A binder for this site had to solve two problems at once. The target offered a greasy, mostly helical surface of leucine, alanine, proline and tyrosine, which rewards close-fitting nonpolar side chains. Along one edge, however, lay two lysines and a histidine, which call for polar or acidic partners. The target was a DNA packaging protein from Burkholderiales, and the binder was a three-helix miniprotein of 68 residues. Structures and outcomes alike were computed, not measured, so every verdict below is a model's opinion.

Target sequence: MSILSLDLVKKHIKVDGNDEDTEIQLYLDAAEQYVNDFCDTKDEPFSVFPYPVQAAVLLIVGDLYENREMHVIKELYQNPAAENLLLPYRKF

Starting binder sequence: SHADLPYDQLERIVKRRVRRAYRREGLTPSEQRIDTVTLAAMVVLTNEPEADIDDAVQDMVDHLEAVN

Modelled complex:
């Protein structure tokens, strides 16, 4: 189960209708996991996302969605804008 | 109240306010930085329907620029 609502995600990536909900939910789940991994929240995963972290999740979902049909392997952690939003929350 | 605005219309307003905030600071951010701050401010506003647009914008500008 994702913290961010599918409705918010769909507004950001500008998808109408419900035909792709299952796939978009998978992208959202992956994006939230990436954010926890990037911030190294190992034993204390986010239970609530600060707003900048929510924006990072949305950027990552957008990347996954745009690349869904191109058969191009891209690393999610190569999104500098998302990383900039996440850096203050990273545990070292 | 911005609660009644379509997402795309609010986004255009917010982006304009982000550009204005950076101009007032004397900064020349990349278009990617402007888009990132705009999205972050949109997240604030969609979660807080009564929040002031300029306050949300300035908060997110401060967040992104404070990272160094």
């Amino acid at each position: 189960m994702s913290i961010l609502s599918l409705d918010l995600v769909k507004k950001h990536i500008k998808v109408d209708g419900n035909d792709e909900d299952t796939e978009i939910q998978l992208y959202l789940d992956a994006a939230e996991q990436y954010v926890n991994d990037f911030c190294d929240t190992k034993d204390e995963p986010f239970s609530v996302f600060p707003y900048p972290v929510q924006a990072a999740v949305l950027l990552i979902v957008g990347d996954l969605y745009e690349n869904r049909e191109m058969h191009v392997i891209k690393e999610l952690y190569q999104n500098p804008a998302a990383e900039n939003l996440l850096l203050p929350y990273r545990k070292f | 109240s911005h609660a009644d605005l379509p997402y795309d219309q609010l986004e255009r307003i917010v982006k304009r306010r982000v550009r204005r905030a950076y101009r007032r600071e004397g900064l020349t951010p990349s278009e990617q930085r402007i888009d990132t701050v705009t999205l972050a401010a949109m997240v604030v506003l969609t979660n807080e329907p009564e929040a002031d647009i300029d306050d949300a914008v300035q908060d997110m500008v401060d967040h992104l620029e404070a990272v160094n």

In the starting model, binder helix 1 faced the basic edge: Y7 lay against target K11, while D8 and E11 formed salt bridges with target K14. Helix 2 crossed the greasy center, with L39 over target H12, A55, L58 and L59, and V43 over target Y51, Q54 and A55. N47 and E48 met target Y51 at its end. Helix 3 covered the far side, where M60, H63, L64 and V67 met target P52, N84, L85, L87, P88 and Y89. This design was the first baseline.

### Trial 1: Y7E

The mutation Y7E, on helix 1, was predicted to impair binding, and the baseline stayed as it was. Y7 had rested on target K11. E7 still did, and added a salt bridge to it, but the salt bridges from binder D8 and E11 to target K14 disappeared. The new charge pair probably did not repay the loss of an aromatic ring and two older ones.

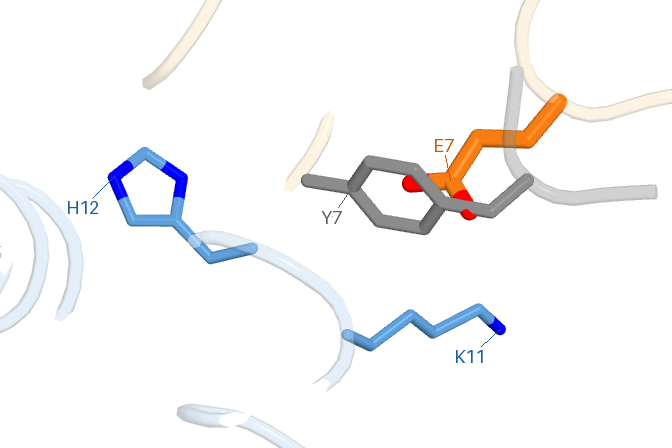
Y7E beside target K11 and H12, with the old side chain in gray, the new one in orange and the target's residues in blue. Here and below, any dashes link polar atoms that lie close in one sampled model; the text goes by what most predictions agree on, which may be fewer bonds.

### Trial 2: E11R

Also on helix 1, E11R made the design less likely to bind, by the model, so the baseline was kept. E11 had formed a salt bridge with target K14. R11 made only slight contact with target H12, and the neighboring D8 lost its own salt bridge with K14. A likely reason is charge: arginine and lysine are both positive and repel each other.

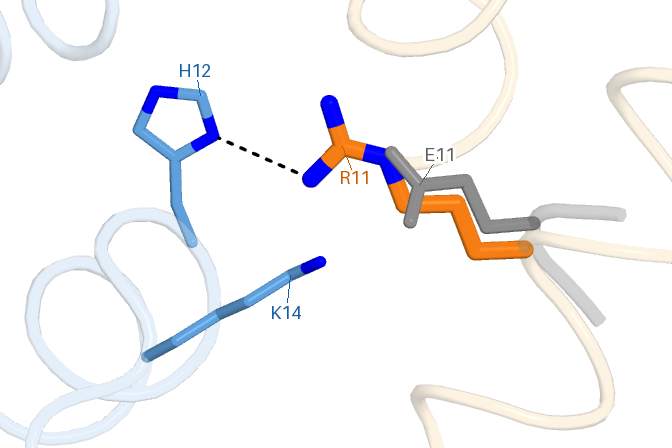
E11R near target H12 and K14.

### Trial 3: V43D

V43D, in the middle of helix 2, sent computed binding sharply down, and the baseline was unchanged. V43 had nestled against target Y51, Q54 and A55. The model could not place the variant reliably, so no new contacts can be described. Presumably a charged aspartate was poorly suited to a spot where valine had been largely surrounded by nonpolar surface.

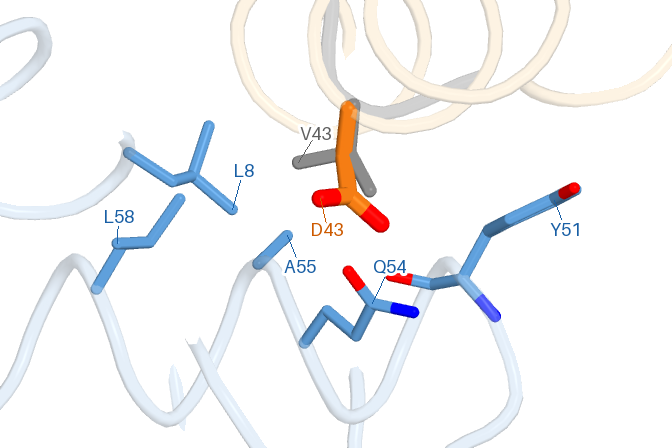
V43D laid onto the earlier design's pose, near target L8, Y51, Q54, A55 and L58.

### Trial 4: E11D + A40K

This pair joined a shorter acid on helix 1 to a lysine on helix 2. It underperformed the baseline by a wide margin in silico and was dropped. E11 had held target K14 through a salt bridge, while A40 had only grazed target A55 and L85. With no dependable pose, the two mutations could not be told apart, though a long, charged lysine may have fitted poorly beside alanine and leucine.

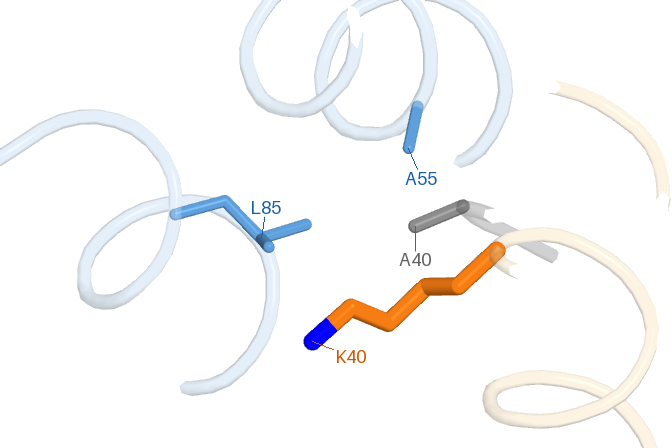
A40K near target A55 and L85.

### Trial 5: E48M

E48M, in the loop after helix 2, was predicted to impair binding severely, leaving the baseline in place. E48 had both hydrogen-bonded to target Y51 and lain against it. Methionine's side chain cannot form an ordinary hydrogen bond of that kind, which may have mattered, but the variant's pose was too uncertain to show what replaced it.

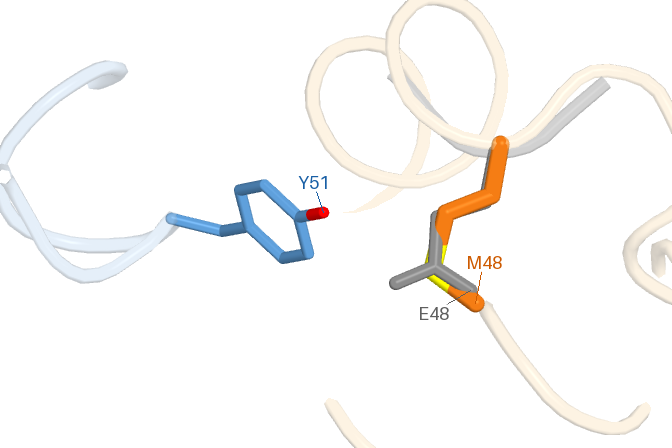
E48M near target Y51.

### Trial 6: E31Q + Q32E

These neighboring mutations at the start of helix 2 in effect swapped a glutamate and a glutamine. Together they were predicted to improve binding, and the pair became the new baseline. Residue 31 had no lasting target contact before or after, and residue 32 touched target A81 in both versions. The contacts therefore do not explain the gain, and neither mutation can be credited alone.

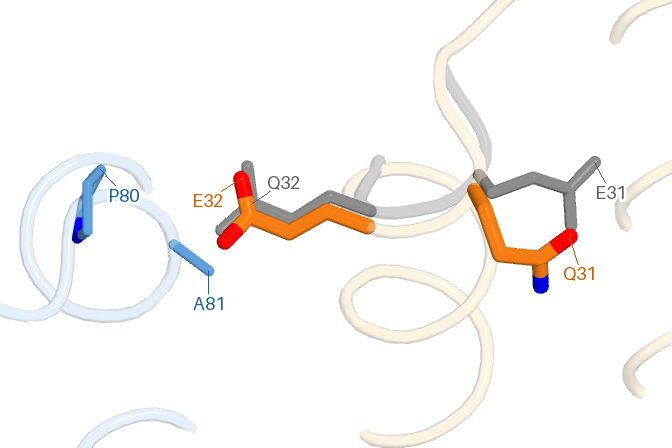
E31Q and Q32E near target P80 and A81.

### Trial 7: Y7F + D8Q + L64H

Two mutations on helix 1 and one on helix 3 left the design much less likely to bind, by the model, and the baseline held. F7 kept contact with target K11 and reached H12. Q8, however, lost the salt bridge D8 had made with target K14, and H64 only skimmed target N84 and L85, where L64 had sat firmly. Lost charge pairing and lost greasy contact could both have contributed; the trial cannot apportion them.

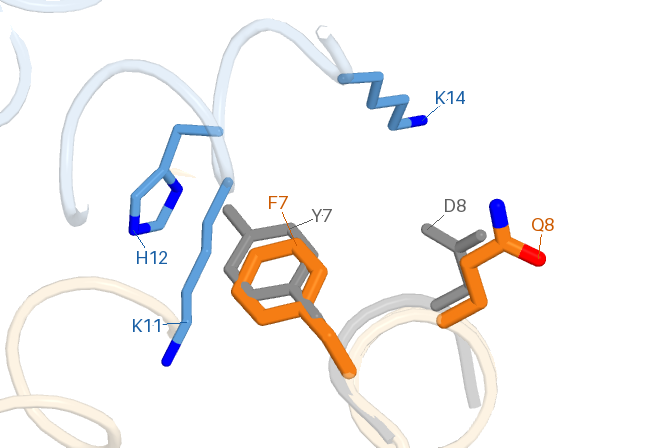
Y7F and D8Q near target K11, H12 and K14.

### Trial 8: D8V + A40N + V43F

Computed binding fell steeply with this trio, and the baseline was retained. D8 had paired with target K14, A40 had brushed target A55 and L85, and V43 had filled a space by target Y51, Q54 and A55. No trustworthy pose emerged. Valine cannot form a salt bridge, and phenylalanine is much bulkier than valine, so either change might have hurt, but no single culprit was isolated.

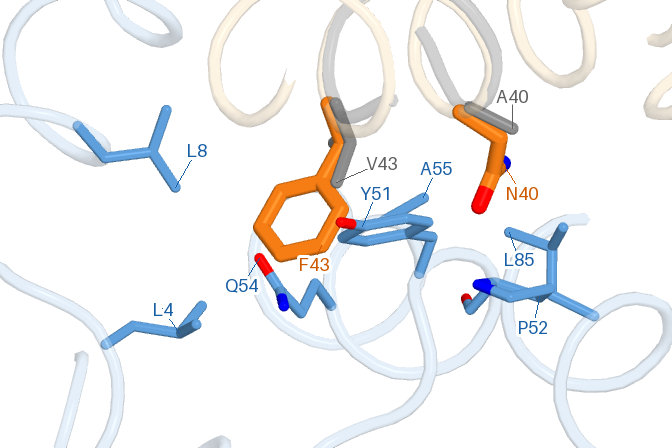
A40N and V43F laid onto the earlier design's pose, near target L4, L8, Y51, P52, Q54, A55 and L85.

### Trial 9: L39S

L39S, a single mutation on helix 2, far underperformed the baseline in silico and was not carried forward. L39 had covered target H12, A55, L58 and L59. The variant could not be placed with confidence. Serine is small and polar, so it probably left much of that nonpolar surface without a partner.

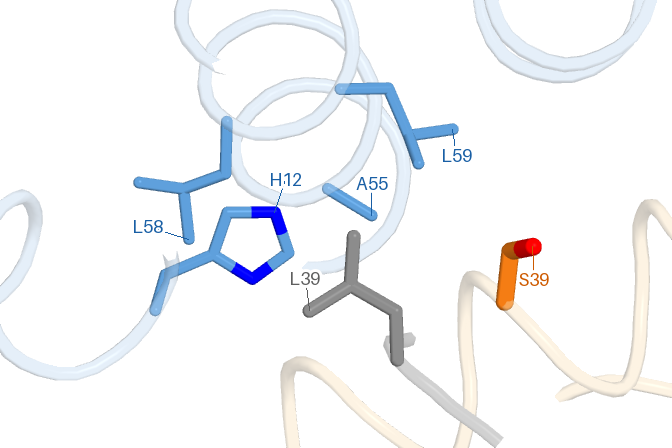
L39S near target H12, A55, L58 and L59.

### Trial 10: E32I + E48D

One mutation fell at each end of helix 2, and together they were predicted to impair binding badly; the baseline did not move. I32 had a weaker hold on target A81 than E32. D48 lost both the hydrogen bond and the contact that E48 had made with target Y51. Aspartate is one carbon shorter than glutamate, which may explain its failure to reach, though the two effects remain entangled.

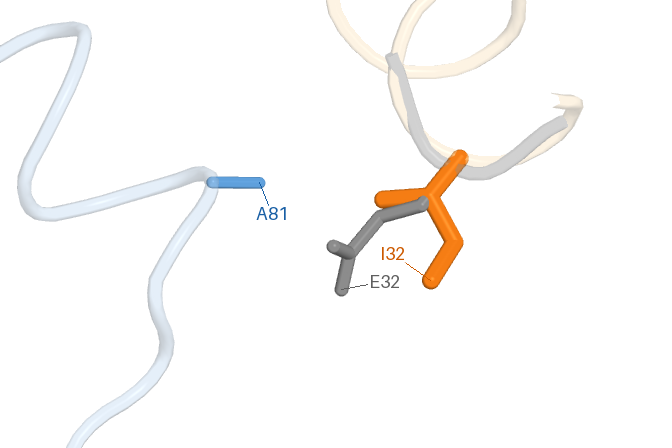
E32I near target A81.

### Trial 11: N47Q

N47Q, near the end of helix 2, outperformed the baseline in silico and replaced it. N47 had touched only target Y51. Q47 kept that contact, added target L8 and formed a hydrogen bond to target Q54. Binder Y7 also gained contact with target K14. Glutamine carries the same amide as asparagine on a longer arm, which likely allowed the extra reach.

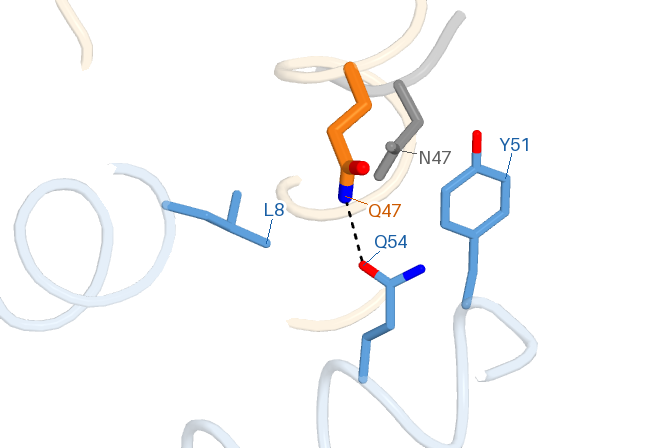
N47Q near target L8, Y51 and Q54.

### Trial 12: T36W + L39K + T46G

Three mutations along helix 2 produced a large predicted loss of binding, so the baseline stood. T36 had lain against target A81 and L85, L39 against target H12, A55 and L59, and T46 against target K11 and H12, with a hydrogen bond to H12. The new pose was unreliable. L39K put a positive charge where leucine had met nonpolar residues, a plausible problem, but the other two may have added to it.

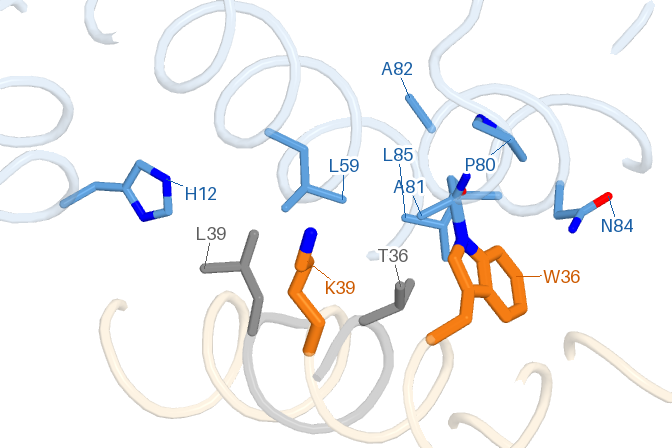
T36W and L39K near target H12, L59, P80, A81, A82, N84 and L85.

### Trial 13: P6S + M60F + H63Y

This trio, one mutation before helix 1 and two on helix 3, made the design more likely to bind, by the model, and became the new baseline. Residue 6 had no steady target contact in either form. F60 kept M60's contact with target P52 and added Y51. Y63 kept H63's contacts with P52, P88 and Y89, and its hydrogen bond to the backbone of L85, while also packing against L85. Binder V67 gained target N84. Larger aromatic rings probably covered more surface, but the shares of the three were not separated.

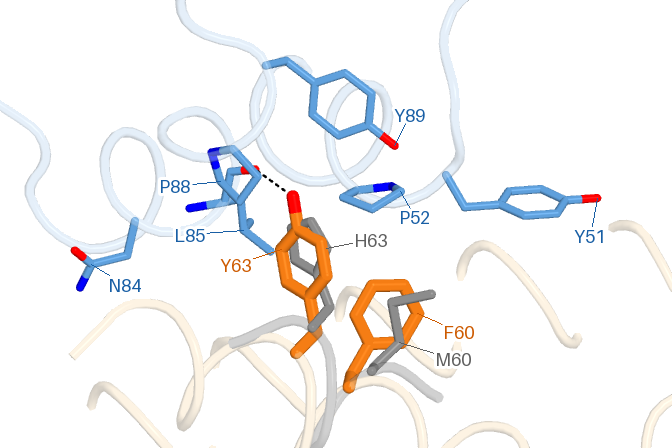
M60F and H63Y near target Y51, P52, N84, L85, P88 and Y89.

### Trial 14: T36I

On helix 2, T36I was predicted to impair binding, and the baseline remained. I36 touched the same target residues as T36, A81 and L85. Elsewhere, binder E32 lost A81 and V67 lost target L87. Perhaps the bulkier isoleucine slightly disturbed the fit around it.

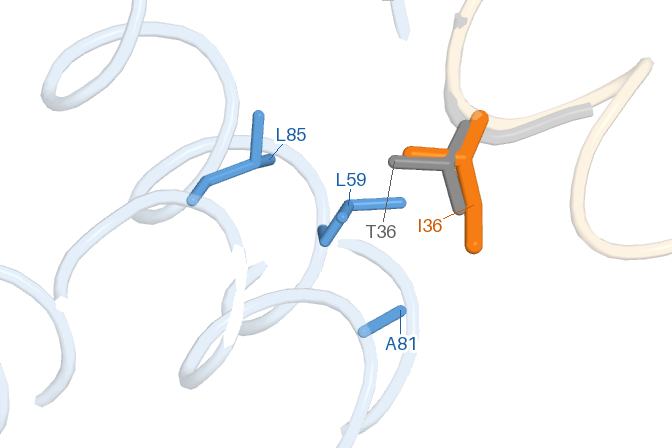
T36I near target L59, A81 and L85.

### Trial 15: E11K + T36Y

With E11K on helix 1 and T36Y on helix 2, computed binding dropped heavily, and the baseline was kept. E11 had been salt-bridged to target K14, and T36 had rested on target A81 and L85. No clear pose was available. Lysine facing lysine should repel, and tyrosine is far larger than threonine, but their effects could not be separated.

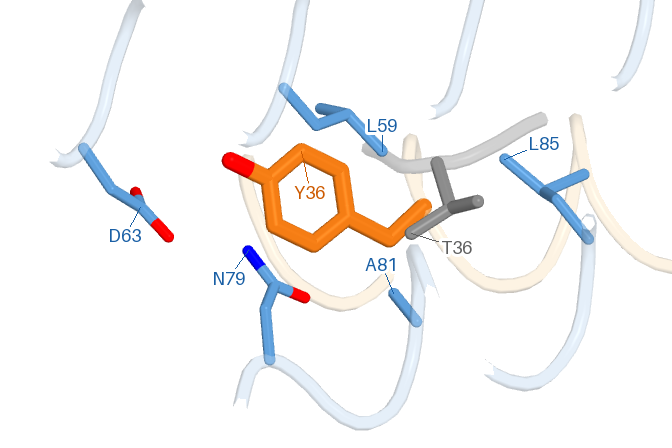
T36Y near target L59, D63, N79, A81 and L85.

### Trial 16: Y7R + V43T + T46Q

This combination was much less likely to bind, by the model, and the baseline persisted. Y7 had contacted target K11, H12 and K14 and hydrogen-bonded to H12; T46 had also hydrogen-bonded to H12; V43 had packed against Y51, Q54 and A55. The variant's placement was too doubtful to read. An arginine among target lysines would probably be repelled, though the other mutations may share the blame.

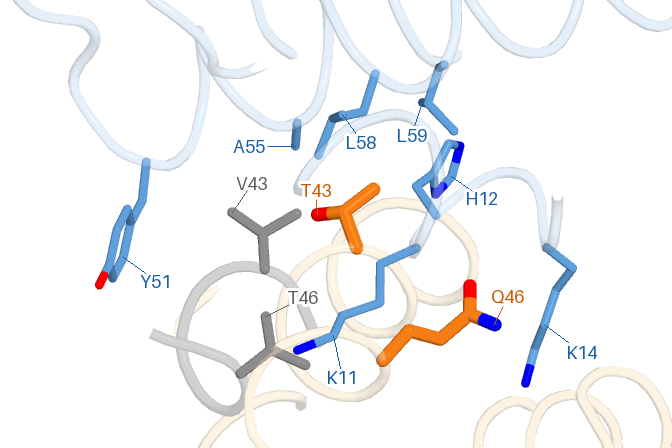
V43T and T46Q near target K11, H12, K14, Y51, A55, L58 and L59.

### Trial 17: F60Y + V67I

Two conservative mutations on helix 3 left predicted binding essentially level, and the baseline was not replaced. Y60 kept target P52 and gained L85 but gave up Y51. I67 kept only target P88, where V67 had also met N84 and L87, and binder V43 lost Y51. Why these losses cost so little is not clear from the contacts.

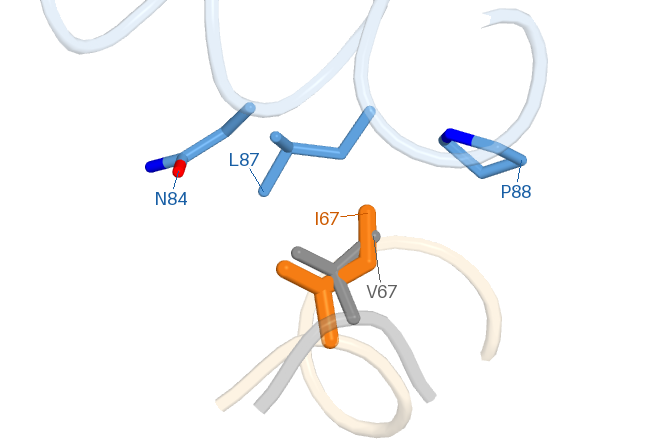
V67I near target N84, L87 and P88.

### Trial 18: Y7Q + Q47I

Y7Q and Q47I, on helices 1 and 2, were together predicted to impair binding greatly, and the baseline continued. Y7 had met target K11, H12 and K14, and Q47 had packed on L8 and Y51 while hydrogen-bonding to Q54. No firm pose was found. Isoleucine's side chain cannot hydrogen-bond, so the link to Q54 would have been lost, but Y7Q may have mattered as much.

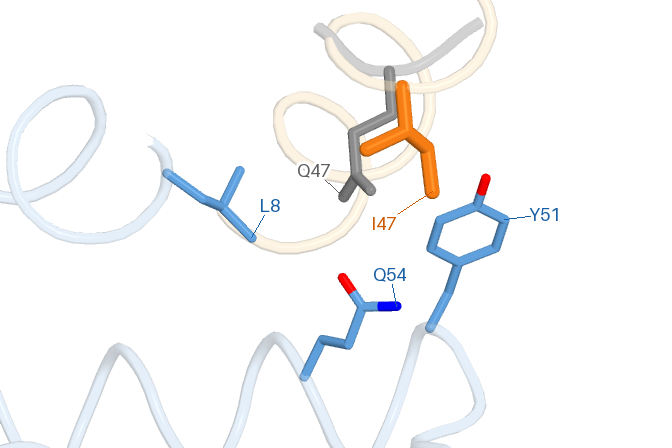
Q47I laid onto the earlier design's pose, near target L8, Y51 and Q54.

### Trial 19: E48M

The mutation E48M was tried again, now on the improved baseline, and it underperformed in silico, though less drastically than before. The baseline stood. This time the pose could be read: M48 still lay against target Y51, but the hydrogen bond was gone. That loss is the likeliest reason for the drop.

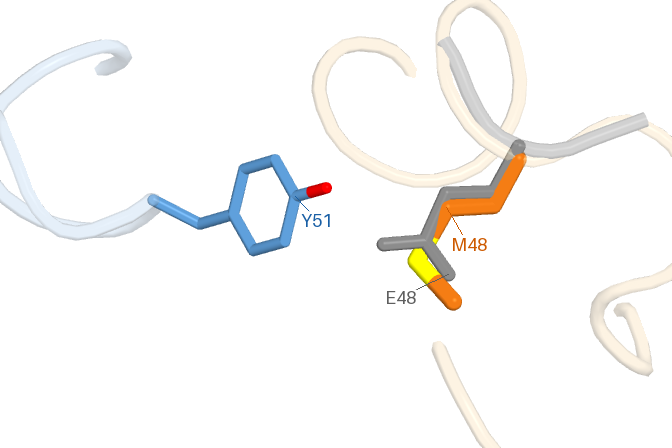
E48M near target Y51.

### What this target wants from a binder

The overall best was the baseline from trial 13, carrying P6S, E31Q, Q32E, N47Q, M60F and H63Y. It was predicted to bind far better than the starting design, with a confidently modelled interface.

Final binder sequence: SHADLSYDQLERIVKRRVRRAYRREGLTPSQERIDTVTLAAMVVLTQEPEADIDDAVQDFVDYLEAVN

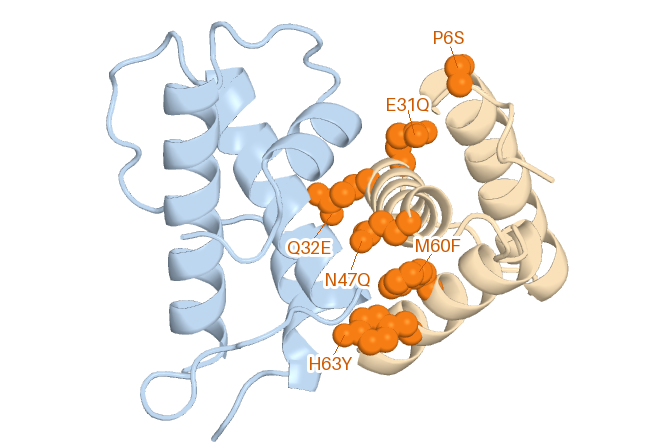
The whole final complex, with the target in pale blue, the binder in pale orange, and the side chains that differ from the start as orange spheres.

The predictions favored a nonpolar center on helix 2. L39 and V43 carried it: serine at 39 and aspartate at 43 each did great predicted harm alone, and every other replacement there arrived in a losing combination. At 36, threonine was favored over isoleucine, while tryptophan and tyrosine failed only in company.

Along the basic edge, the predictions favored an acid at E11 and, less certainly, at D8, with positive charge best avoided at 11. Y7 was favored over glutamate; its other replacements were never tested alone.

Around target Y51 and Q54, a long polar side chain suited position 47, where glutamine beat asparagine, and glutamate suited 48, where methionine lost twice. On helix 3, aromatic residues at 60 and 63 came with a predicted gain, shared with P6S, and tyrosine at 60 looked tolerable alongside V67I. The benefit of E31Q + Q32E remained unexplained.